The binder covers a surface of an Imm26 family immunity protein from Gammaproteobacteria, made up of a largely hydrophobic helix face and the strand and loops beside it.

Target sequence: MKPLIKPEPGDLFYIPALNISDVNGFVLARYIEFIKPNLGYLIEVFDHFYTEPPEKKSDVDMSDRLFRPIFCSMRFSDIPKWKILFSDLDYDKSKSGYERISFAFDGSIWIGGVSKKVKSEQLINIEPSICWRMDHIVFRTIAHLKGLVQKK

Starting minibinder, 68 residues: MTEEKREELIEILAPLADESDRESDERVRERIKKAMEILVREANDDLEEAEREFKRIMAEIEERMRRR

Predicted complex (target, then binder):
């Protein structure tokens, strides 16, 4: 039996990563909210790369995301790589701009918890509503840190 | 992508899917780096395509492990 990690909104956890120089480290991510009914855990990943853990929450740089928010599966959180570094009892999802976070569904756009039908051309640059696993999140994180992000 | 490259990727990434093998963060970083270099090159630097192939490879690995 493996206990599931139960994060609280505002929890900061770290993702192992490599920077452009192949230096070992990590980035931080924040859990925003569980999105019902079946979308999962909404997270945001920040772009500041750390080689040593920040000693206190005030040392954490949350000014910019590495990439747009995603849903993730917490089943990989049975593995202790999803270590919660800090919690924020005063967190509210508005601190993460929840009302502006958007995802593409078939024929619809989801924005801040509200869905509406749209034409397919309006979904071209919107994050797909895909649930990400830990290994997929590490892949995407390293790709962005190494400057492999495709520009159109 | 050739079947040879696909099998190479499976070999690099299979340990990430094995829940009984608790790999260190360093090994996770190393395996992802190696796989990414192959995938991005095979996708002509199209990261979205490389990510799609990564997901397909991980799904194949999980299927193979289920059959053992």
């Amino acid at each position: 039996m493996k206990p599931l990690i139960k994060p609280e909104p505002g929890d900061l956890f770290y993702i192992p990563a490599l920077n452009i120089s192949d230096v070992n480290g990590f980035v931080l991510a924040r859990y925003i909210e569980f999105i019902k009914p079946n979308l999962g855990y909404l997270i945001e990943v920040f772009d500041h790369f750390y080689t040593e853990p920040p000693e206190k929450k005030s040392d954490v740089d949350m000014s910019d995301r590495l990439f747009r928010p995603i849903f993730c599966s917490m089943r990989f959180s049975d593995i202790p790589k999803w270590k919660i570094l800090f919690s924020d009892l005063d967190y509210d999802k508005s601190k993460s701009g929840y009302e502006r976070i958007s995802f593409a569904f078939d024929g619809s756009i989801w924005i801040g918890g509200v869905s509406k039908k749209v034409k397919s051309e309006q979904l071209i640059n919107i994050e797909p509503s895909i649930c990400w696993r830990m290994d997929h999140i590490v892949f995407r994180t390293i790709a962005h840190l190494k400057g492999l992000v495709q520009k159109k | 992508m050739t079947e040879e490259k696909r099998e190479e990727l499976i070999e690099i990434l299979a340990p990430l899917a094995d829940e009984s093998d608790r790999e260190s963060d360093e090994r996770v970083r190393e395996r992802i780096k190696k796989a990414m270099e192959i995938l991005v090159r095979e996708a002509n630097d199209d990261l979205e395509e490389a990510e799609r192939e990564f997901k397909r490879i991980m799904a194949e690995i999980e299927e193979r492990m289920r059959r053992r």

The target's helix presents D135, H136, V138, F139, I142 and A143, with W132 and R133 at one end and L148 and V149 beyond the other. A neighbouring patch runs from P16 to N24. The binder's second helix spans both areas, while its third follows the target's helix. All structures and binding outcomes here are computed, not measured. Each mutant is built on the current lead, initially the starting design, and compared with it.

## Mutant 1

Probably, the combination of E19Y, E26Q, L47H and E62L leaves the binder holding the target much less tightly. No reliable pose emerges, so we can only reason from the old contacts. The binder's L47 lay against the target's A143, L148 and V149, a greasy spot that may not suit histidine. Leucine also cannot keep the salt bridge from the binder's E62 to the target's R133.

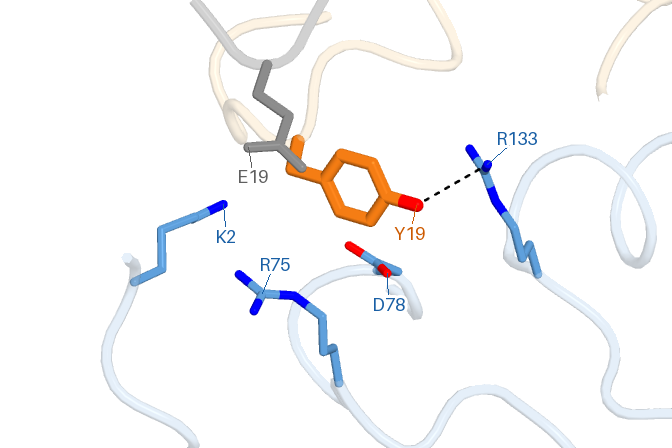
E19Y near target K2, R75, D78 and R133, with the old side chain gray, the new one orange and target residues blue. Dashes in these pictures mark polar contacts in a single prediction; the discussion ignores those that don't recur across predictions.

## Mutant 2

With L16I, D25W, E51R and F54I, predicted binding suffers badly. The binder cannot be placed with confidence. Tryptophan may crowd the target's P16, where D25 sat, and isoleucine lacks the flat ring that F54 laid against the target's D135, H136 and F139. The effects cannot be separated.

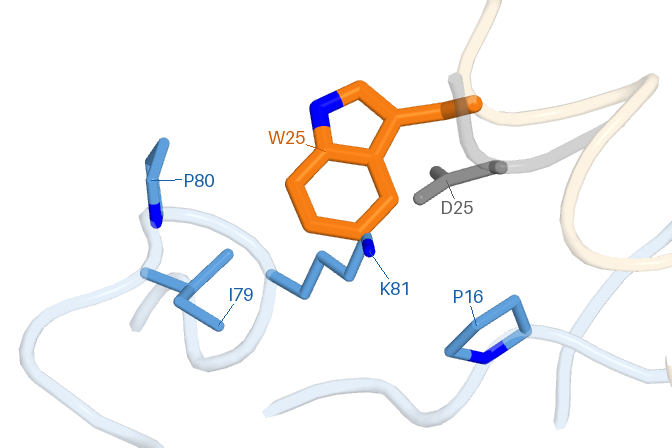
D25W, overlaid on the earlier pose, with target P16, I79, P80 and K81.

## Mutant 3

Following E51H, predicted binding is reduced. The glutamate rested on the target's F139; histidine keeps that contact and adds the target's W132 and R140. More contact is therefore not necessarily better. One possible reason is that the positive R140 prefers an acidic neighbour.

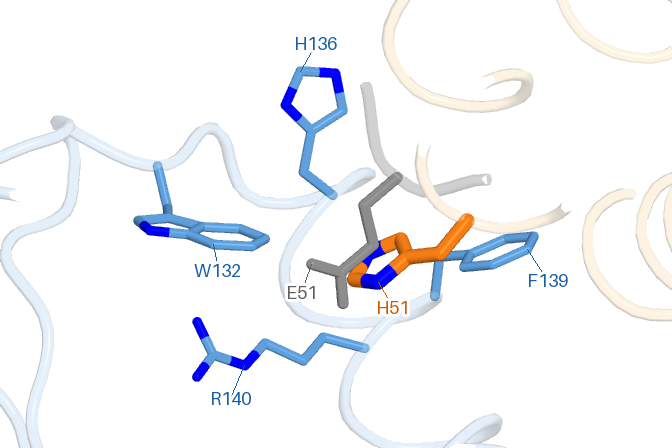
E51H with target W132, H136, F139 and R140.

## Mutant 4

If you make E23Y, E51Q, F54L and E62L, expected binding goes down. The binder's Q51 still meets the target's F139 but has no charge. L54 retains the target's H136 and F139 while losing D135, and L62 gives up the salt bridge to the target's R133. Position 23 makes no lasting contact either way. Several small losses may be adding up.

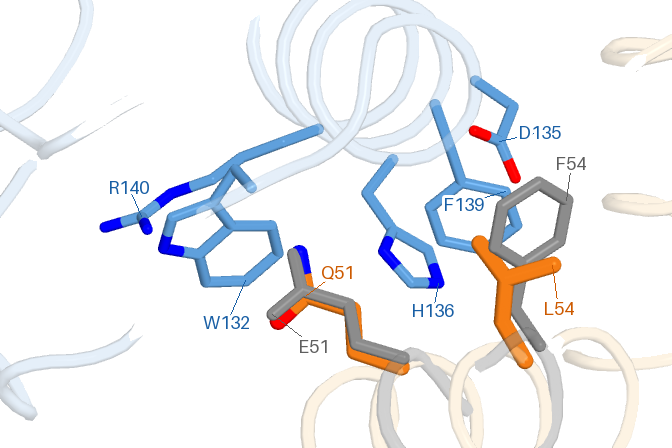
F54L and E51Q with target W132, D135, H136, F139 and R140.

## Mutant 5

Modelled binding after D25L, R29K and K33P is much weaker, with no dependable pose. The binder's R29 had hydrogen-bonded to the target's backbone at A17 and G25, and K33 had paired with the target's D22. Proline removes that charge and tends to break helices, making it a natural suspect.

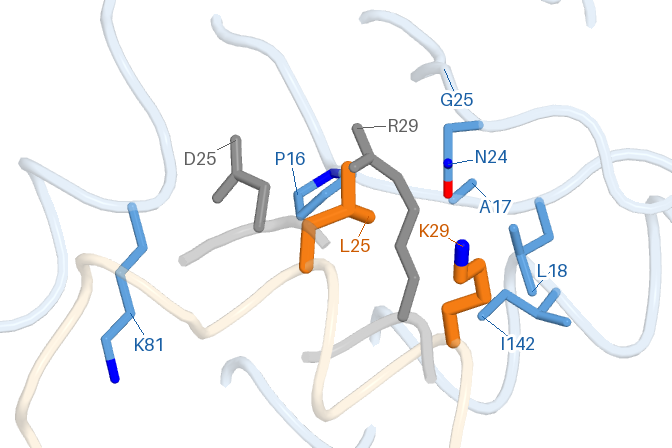
R29K and D25L with target P16, A17, L18, N24, G25 and I142.

## Mutant 6

Together, E23Q, E26L, F54Y and M58L probably leave the binder gripping far less tightly. Its placement is uncertain. Leucine cannot reproduce the hydrogen bond from the binder's E26 to the target's N24, and tyrosine adds a hydroxyl that may be hard to accommodate where F54 met the target's helix.

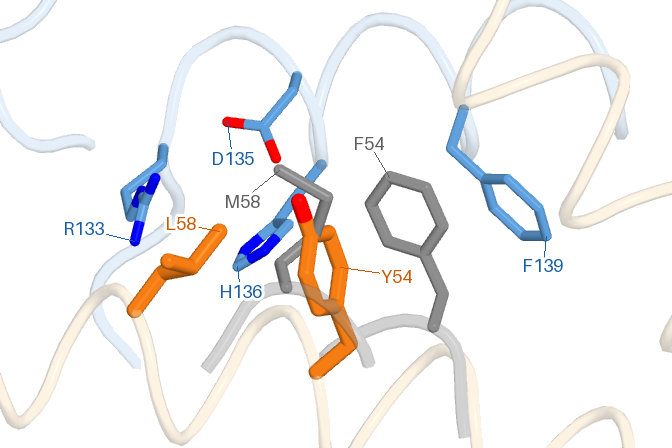
F54Y and M58L, overlaid on the earlier pose, with target R133, D135, H136 and F139.

## Mutant 7

As for K33R, D46T and F54H, predicted binding suffers greatly, and no convincing complex forms. Arginine preserves the positive charge facing the target's D22 but changes its shape. Histidine offers the target's F139 a smaller, more polar ring. Either could matter, as could the loop mutation at 46, though that position made no persistent contact.

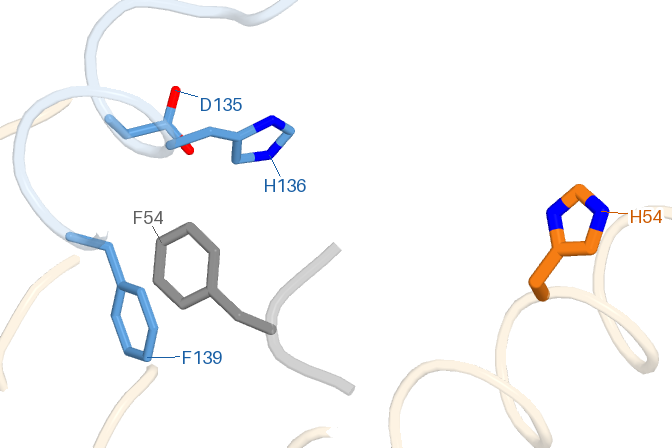
F54H, overlaid on the earlier pose, with target D135, H136 and F139.

## Mutant 8

Following R41S, L47P and E51R, computed binding is reduced. The binder shifts on the target. P47 lets go of the target's A143, L148 and V149, while R51 leaves the target's F139 for L148 and the backbone of G147. Position 41 stays out of contact. The binder's D21 finds a salt bridge to the target's R75, but K33 loses its bridge to the target's D22, so the new contacts apparently fail to repay the old.

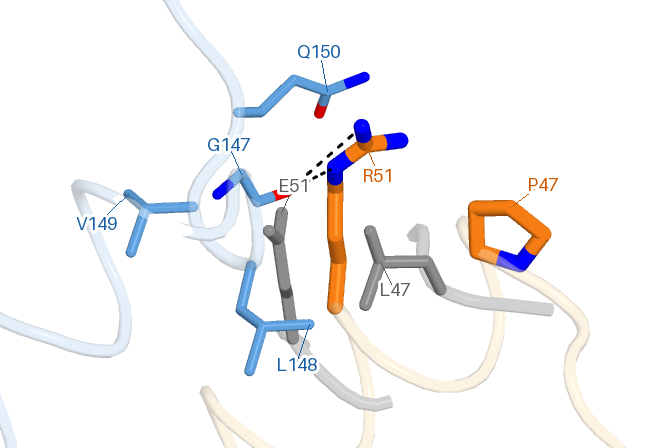
E51R and L47P, with the old binder overlaid on the new pose, near target G147, L148, V149 and Q150.

## Mutant 9

Make D25M, I32M, L47T and A50E, and expected binding drops sharply. No trustworthy pose results. The binder's I32 had nestled against the target's V138, F139 and I142, and flexible methionine may fit less well. Threonine at 47 and glutamate at 50 also bring polarity to the hydrophobic area around the target's F139.

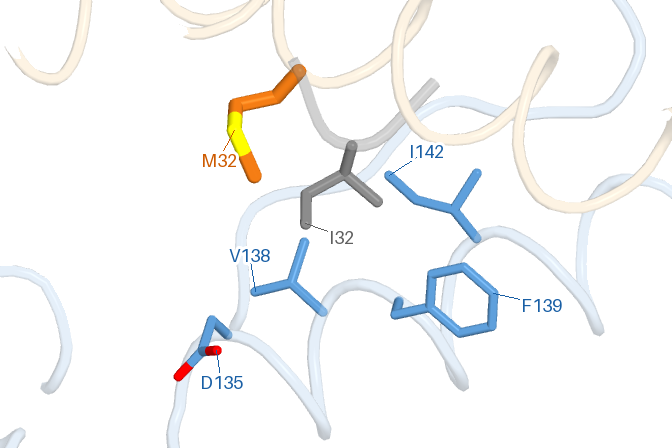
I32M, overlaid on the earlier pose, with target D135, V138, F139 and I142.

## Mutant 10

Predicted binding after K33G is much weaker. This mutation alone is enough to leave the pose unresolved. Lysine did two jobs: its carbon chain lay on the target's L18 and its charged tip paired with the target's D22. Glycine does neither and also destabilises helices, so the cost could come from both interface and fold.

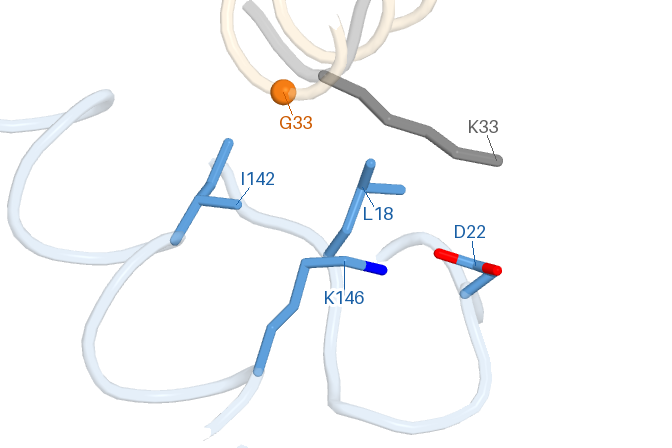
K33G with target L18, D22, I142 and K146.

## Mutant 11

Probably, D25L, R29K, D46E and F54L leave the binder much more loosely attached. There is no credible pose to inspect. D25L and R29K, both at the target's P16 patch, recur from mutant 5, this time without the proline. That raises suspicion of the pair, but F54L also appeared in a weakened mutant.

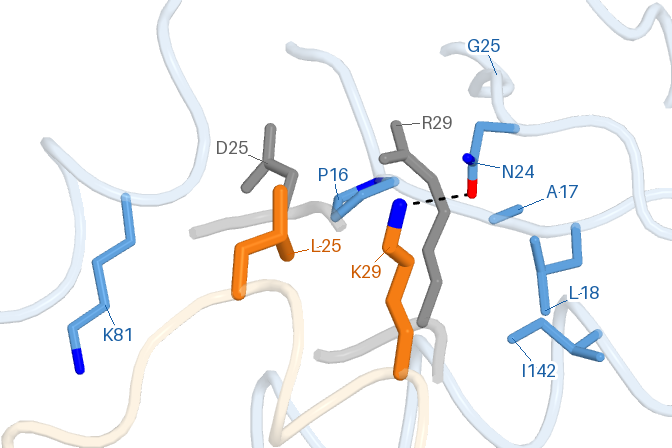
R29K and D25L with target P16, A17, L18, N24, G25 and I142.

## Mutant 12

On the matter of L16Y, R29L, E51K and K55R, modelled binding suffers heavily. The binder settles in a different position. L29 still touches the target's P16, A17 and L18 but lacks arginine's hydrogen bonds. K51 moves from the target's F139 to L148, R55 leaves the target's W132 and H136, and Y16 has no stable partner. The salt bridge from the binder's K33 disappears too. As in mutant 8, a positive charge at 51 accompanies a shift, perhaps through repulsion from the target's R140.

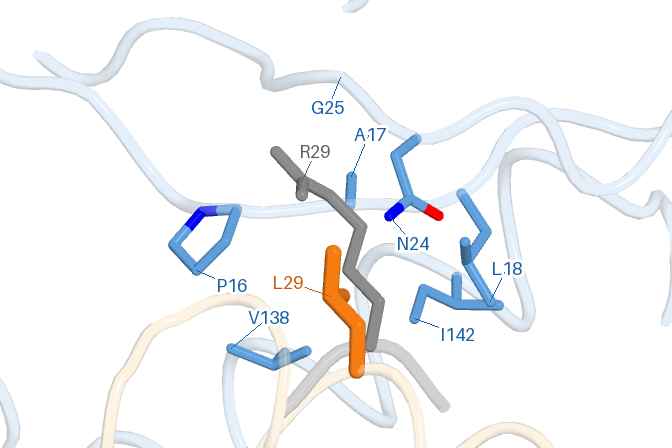
R29L with target P16, A17, L18, N24, G25, V138 and I142.

## Mutant 13

Following E19K, K33E and M36Q, predicted binding is greatly reduced, with no well-defined pose. E33 would face the target's D22 with a like charge. Q36 would put a polar amide where methionine lay among the target's F139, I142, A143 and L148. Both are plausible causes, whereas the binder's E19 only grazed the target.

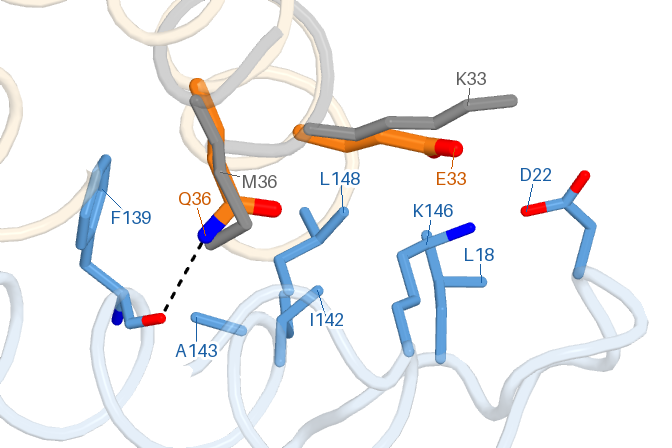
M36Q and K33E with target L18, D22, F139, I142, A143, K146 and L148.

## Mutant 14

If you make L47F, expected binding goes up. Phenylalanine keeps the target's A143 and V149 and trades L148 for F139. The larger ring probably fills this hydrophobic corner better, and it now meets another aromatic ring. In this complex the binder's E51 also forms a salt bridge with the target's R140. This mutant becomes the current lead.

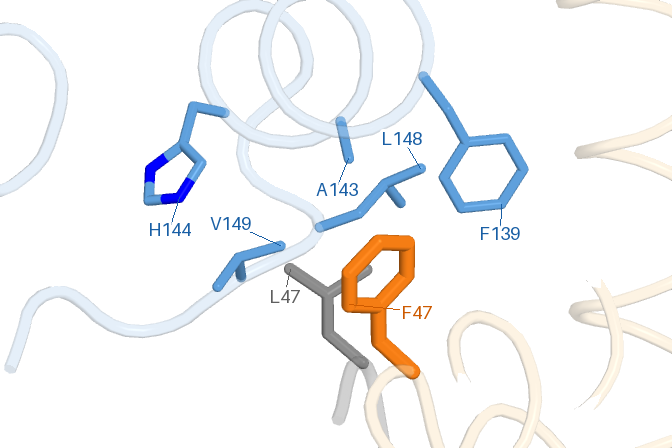
L47F with target F139, A143, H144, L148 and V149.

## Mutant 15

Computed binding after I32Y, E51D, F54H and K55H is far weaker, and the binder finds no reliable placement. Tyrosine may be too bulky for the space I32 occupied against the target's V138, F139 and I142. F54H again replaces a hydrophobic ring with a polar one, while the mutations at 51 and 55 alter the edge near the target's R140 and W132.

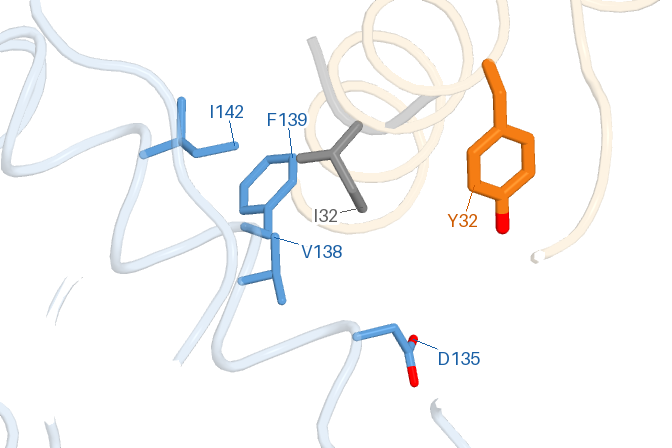
I32Y, overlaid on the earlier pose, with target D135, V138, F139 and I142.

## Mutant 16

Probably, D46N, E51D and K55M leave the binder holding the target more tightly. The shorter D51 gives up the target's F139 and R140 but hydrogen-bonds to its H136. M55 moves from the target's W132 onto H136, and dropping lysine's charge may suit this aromatic edge. N46 has no lasting contact. No single mutation can take the credit, though E51D evidently need not ruin a design. All three pass into the current lead.

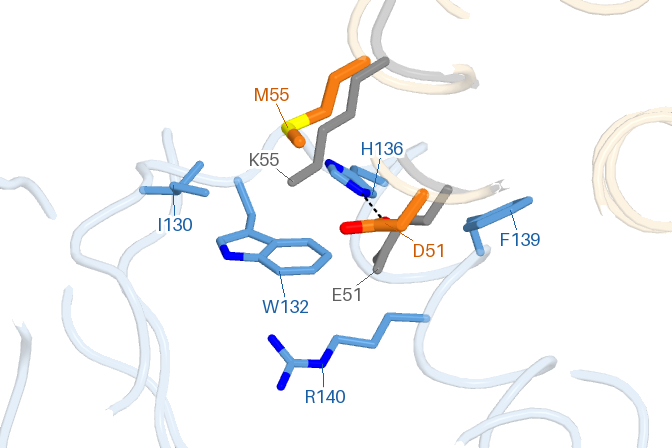
E51D and K55M with target W132, H136, F139 and R140.

## Mutant 17

With R29A, M36L, D45G and D51E, predicted binding improves. Restored glutamate at 51 keeps the hydrogen bond to the target's H136, reaches its W132 and F139, and regains the R140 salt bridge. L36 keeps methionine's hydrophobic partners, and the backbone of G45 hydrogen-bonds to the target's Q150.

A29 loses arginine's hydrogen bonds but still touches the target's P16 and A17, so those bonds are dispensable here. Its small size may let the helix settle differently, since the binder's V28 moves from the target's V138 to I79 and P80. The four mutations share the credit and enter the current lead.

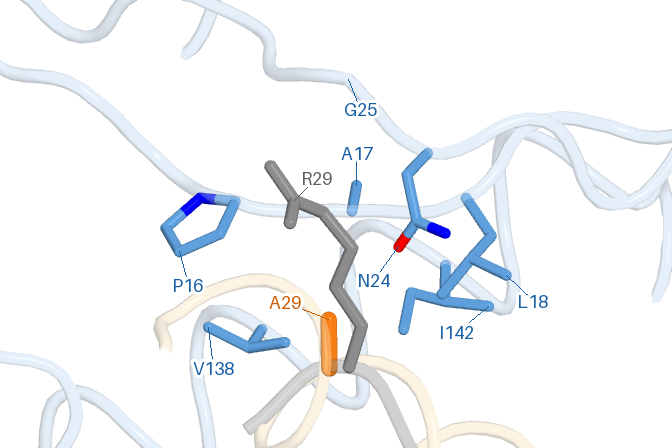
R29A with target P16, A17, L18, N24, G25, V138 and I142.

## Mutant 18

Following L16F, D25G, F47M and E51A, modelled binding is sharply reduced. A51 only brushes the target's F139, losing the bonds to H136 and R140. G25 forfeits the salt bridge that D25 makes to the target's K83 in the current lead. M47 exchanges the target's A143 for L148, and the binder's G45 loses its hydrogen bond. F16 gains a firmer contact with the target's I79, apparently too little to compensate.

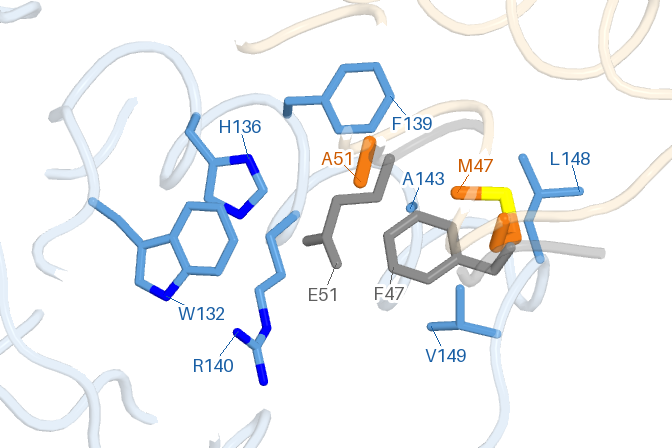
F47M and E51A with target W132, H136, F139, R140, A143, L148 and V149.

## What the predictions favor

Mutant 17 is the best design overall, with a confidently modelled interface and much stronger predicted binding than the start. It carries R29A, M36L, D45G, D46N, L47F and K55M, with position 51 back to glutamate.

Final sequence: MTEEKREELIEILAPLADESDRESDERVAERIKKALEILVREANGNFEEAEREFMRIMAEIEERMRRR

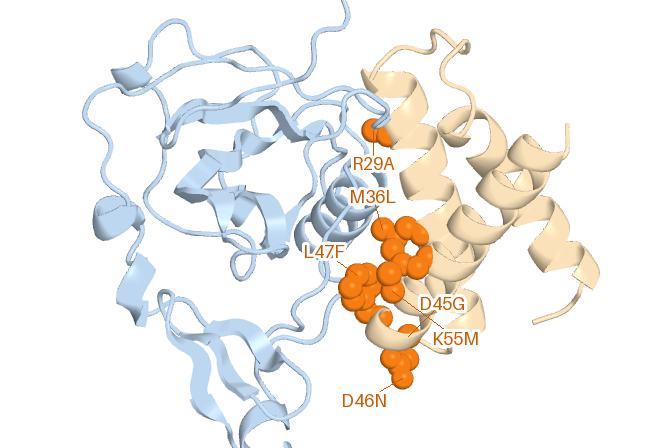
The final complex, with the target pale blue, the binder pale orange and side chains that differ from the start as orange spheres.

The predictions favor a hydrophobic cluster around the target's F139, supplied by the binder's I32, L36, L39, F47 and F54. Phenylalanine at 47 is the one gain shown by a single mutation. Every replacement of I32 or F54 fares worse, though always in company with other mutations.

Around that cluster, they favor complementary charges: the binder's K33 against the target's D22, E51 against R140 and H136, D25 against K83, and E62 against R133. Single mutations support the first two. Alanine at 29, glycine at 45 and methionine at 55 suit the best design, although their separate contributions are unknown.

They argue against polar or oversized side chains in the cluster, a positive charge at 51, loss of the lysine at 33, and glycine or proline within the contacting helices.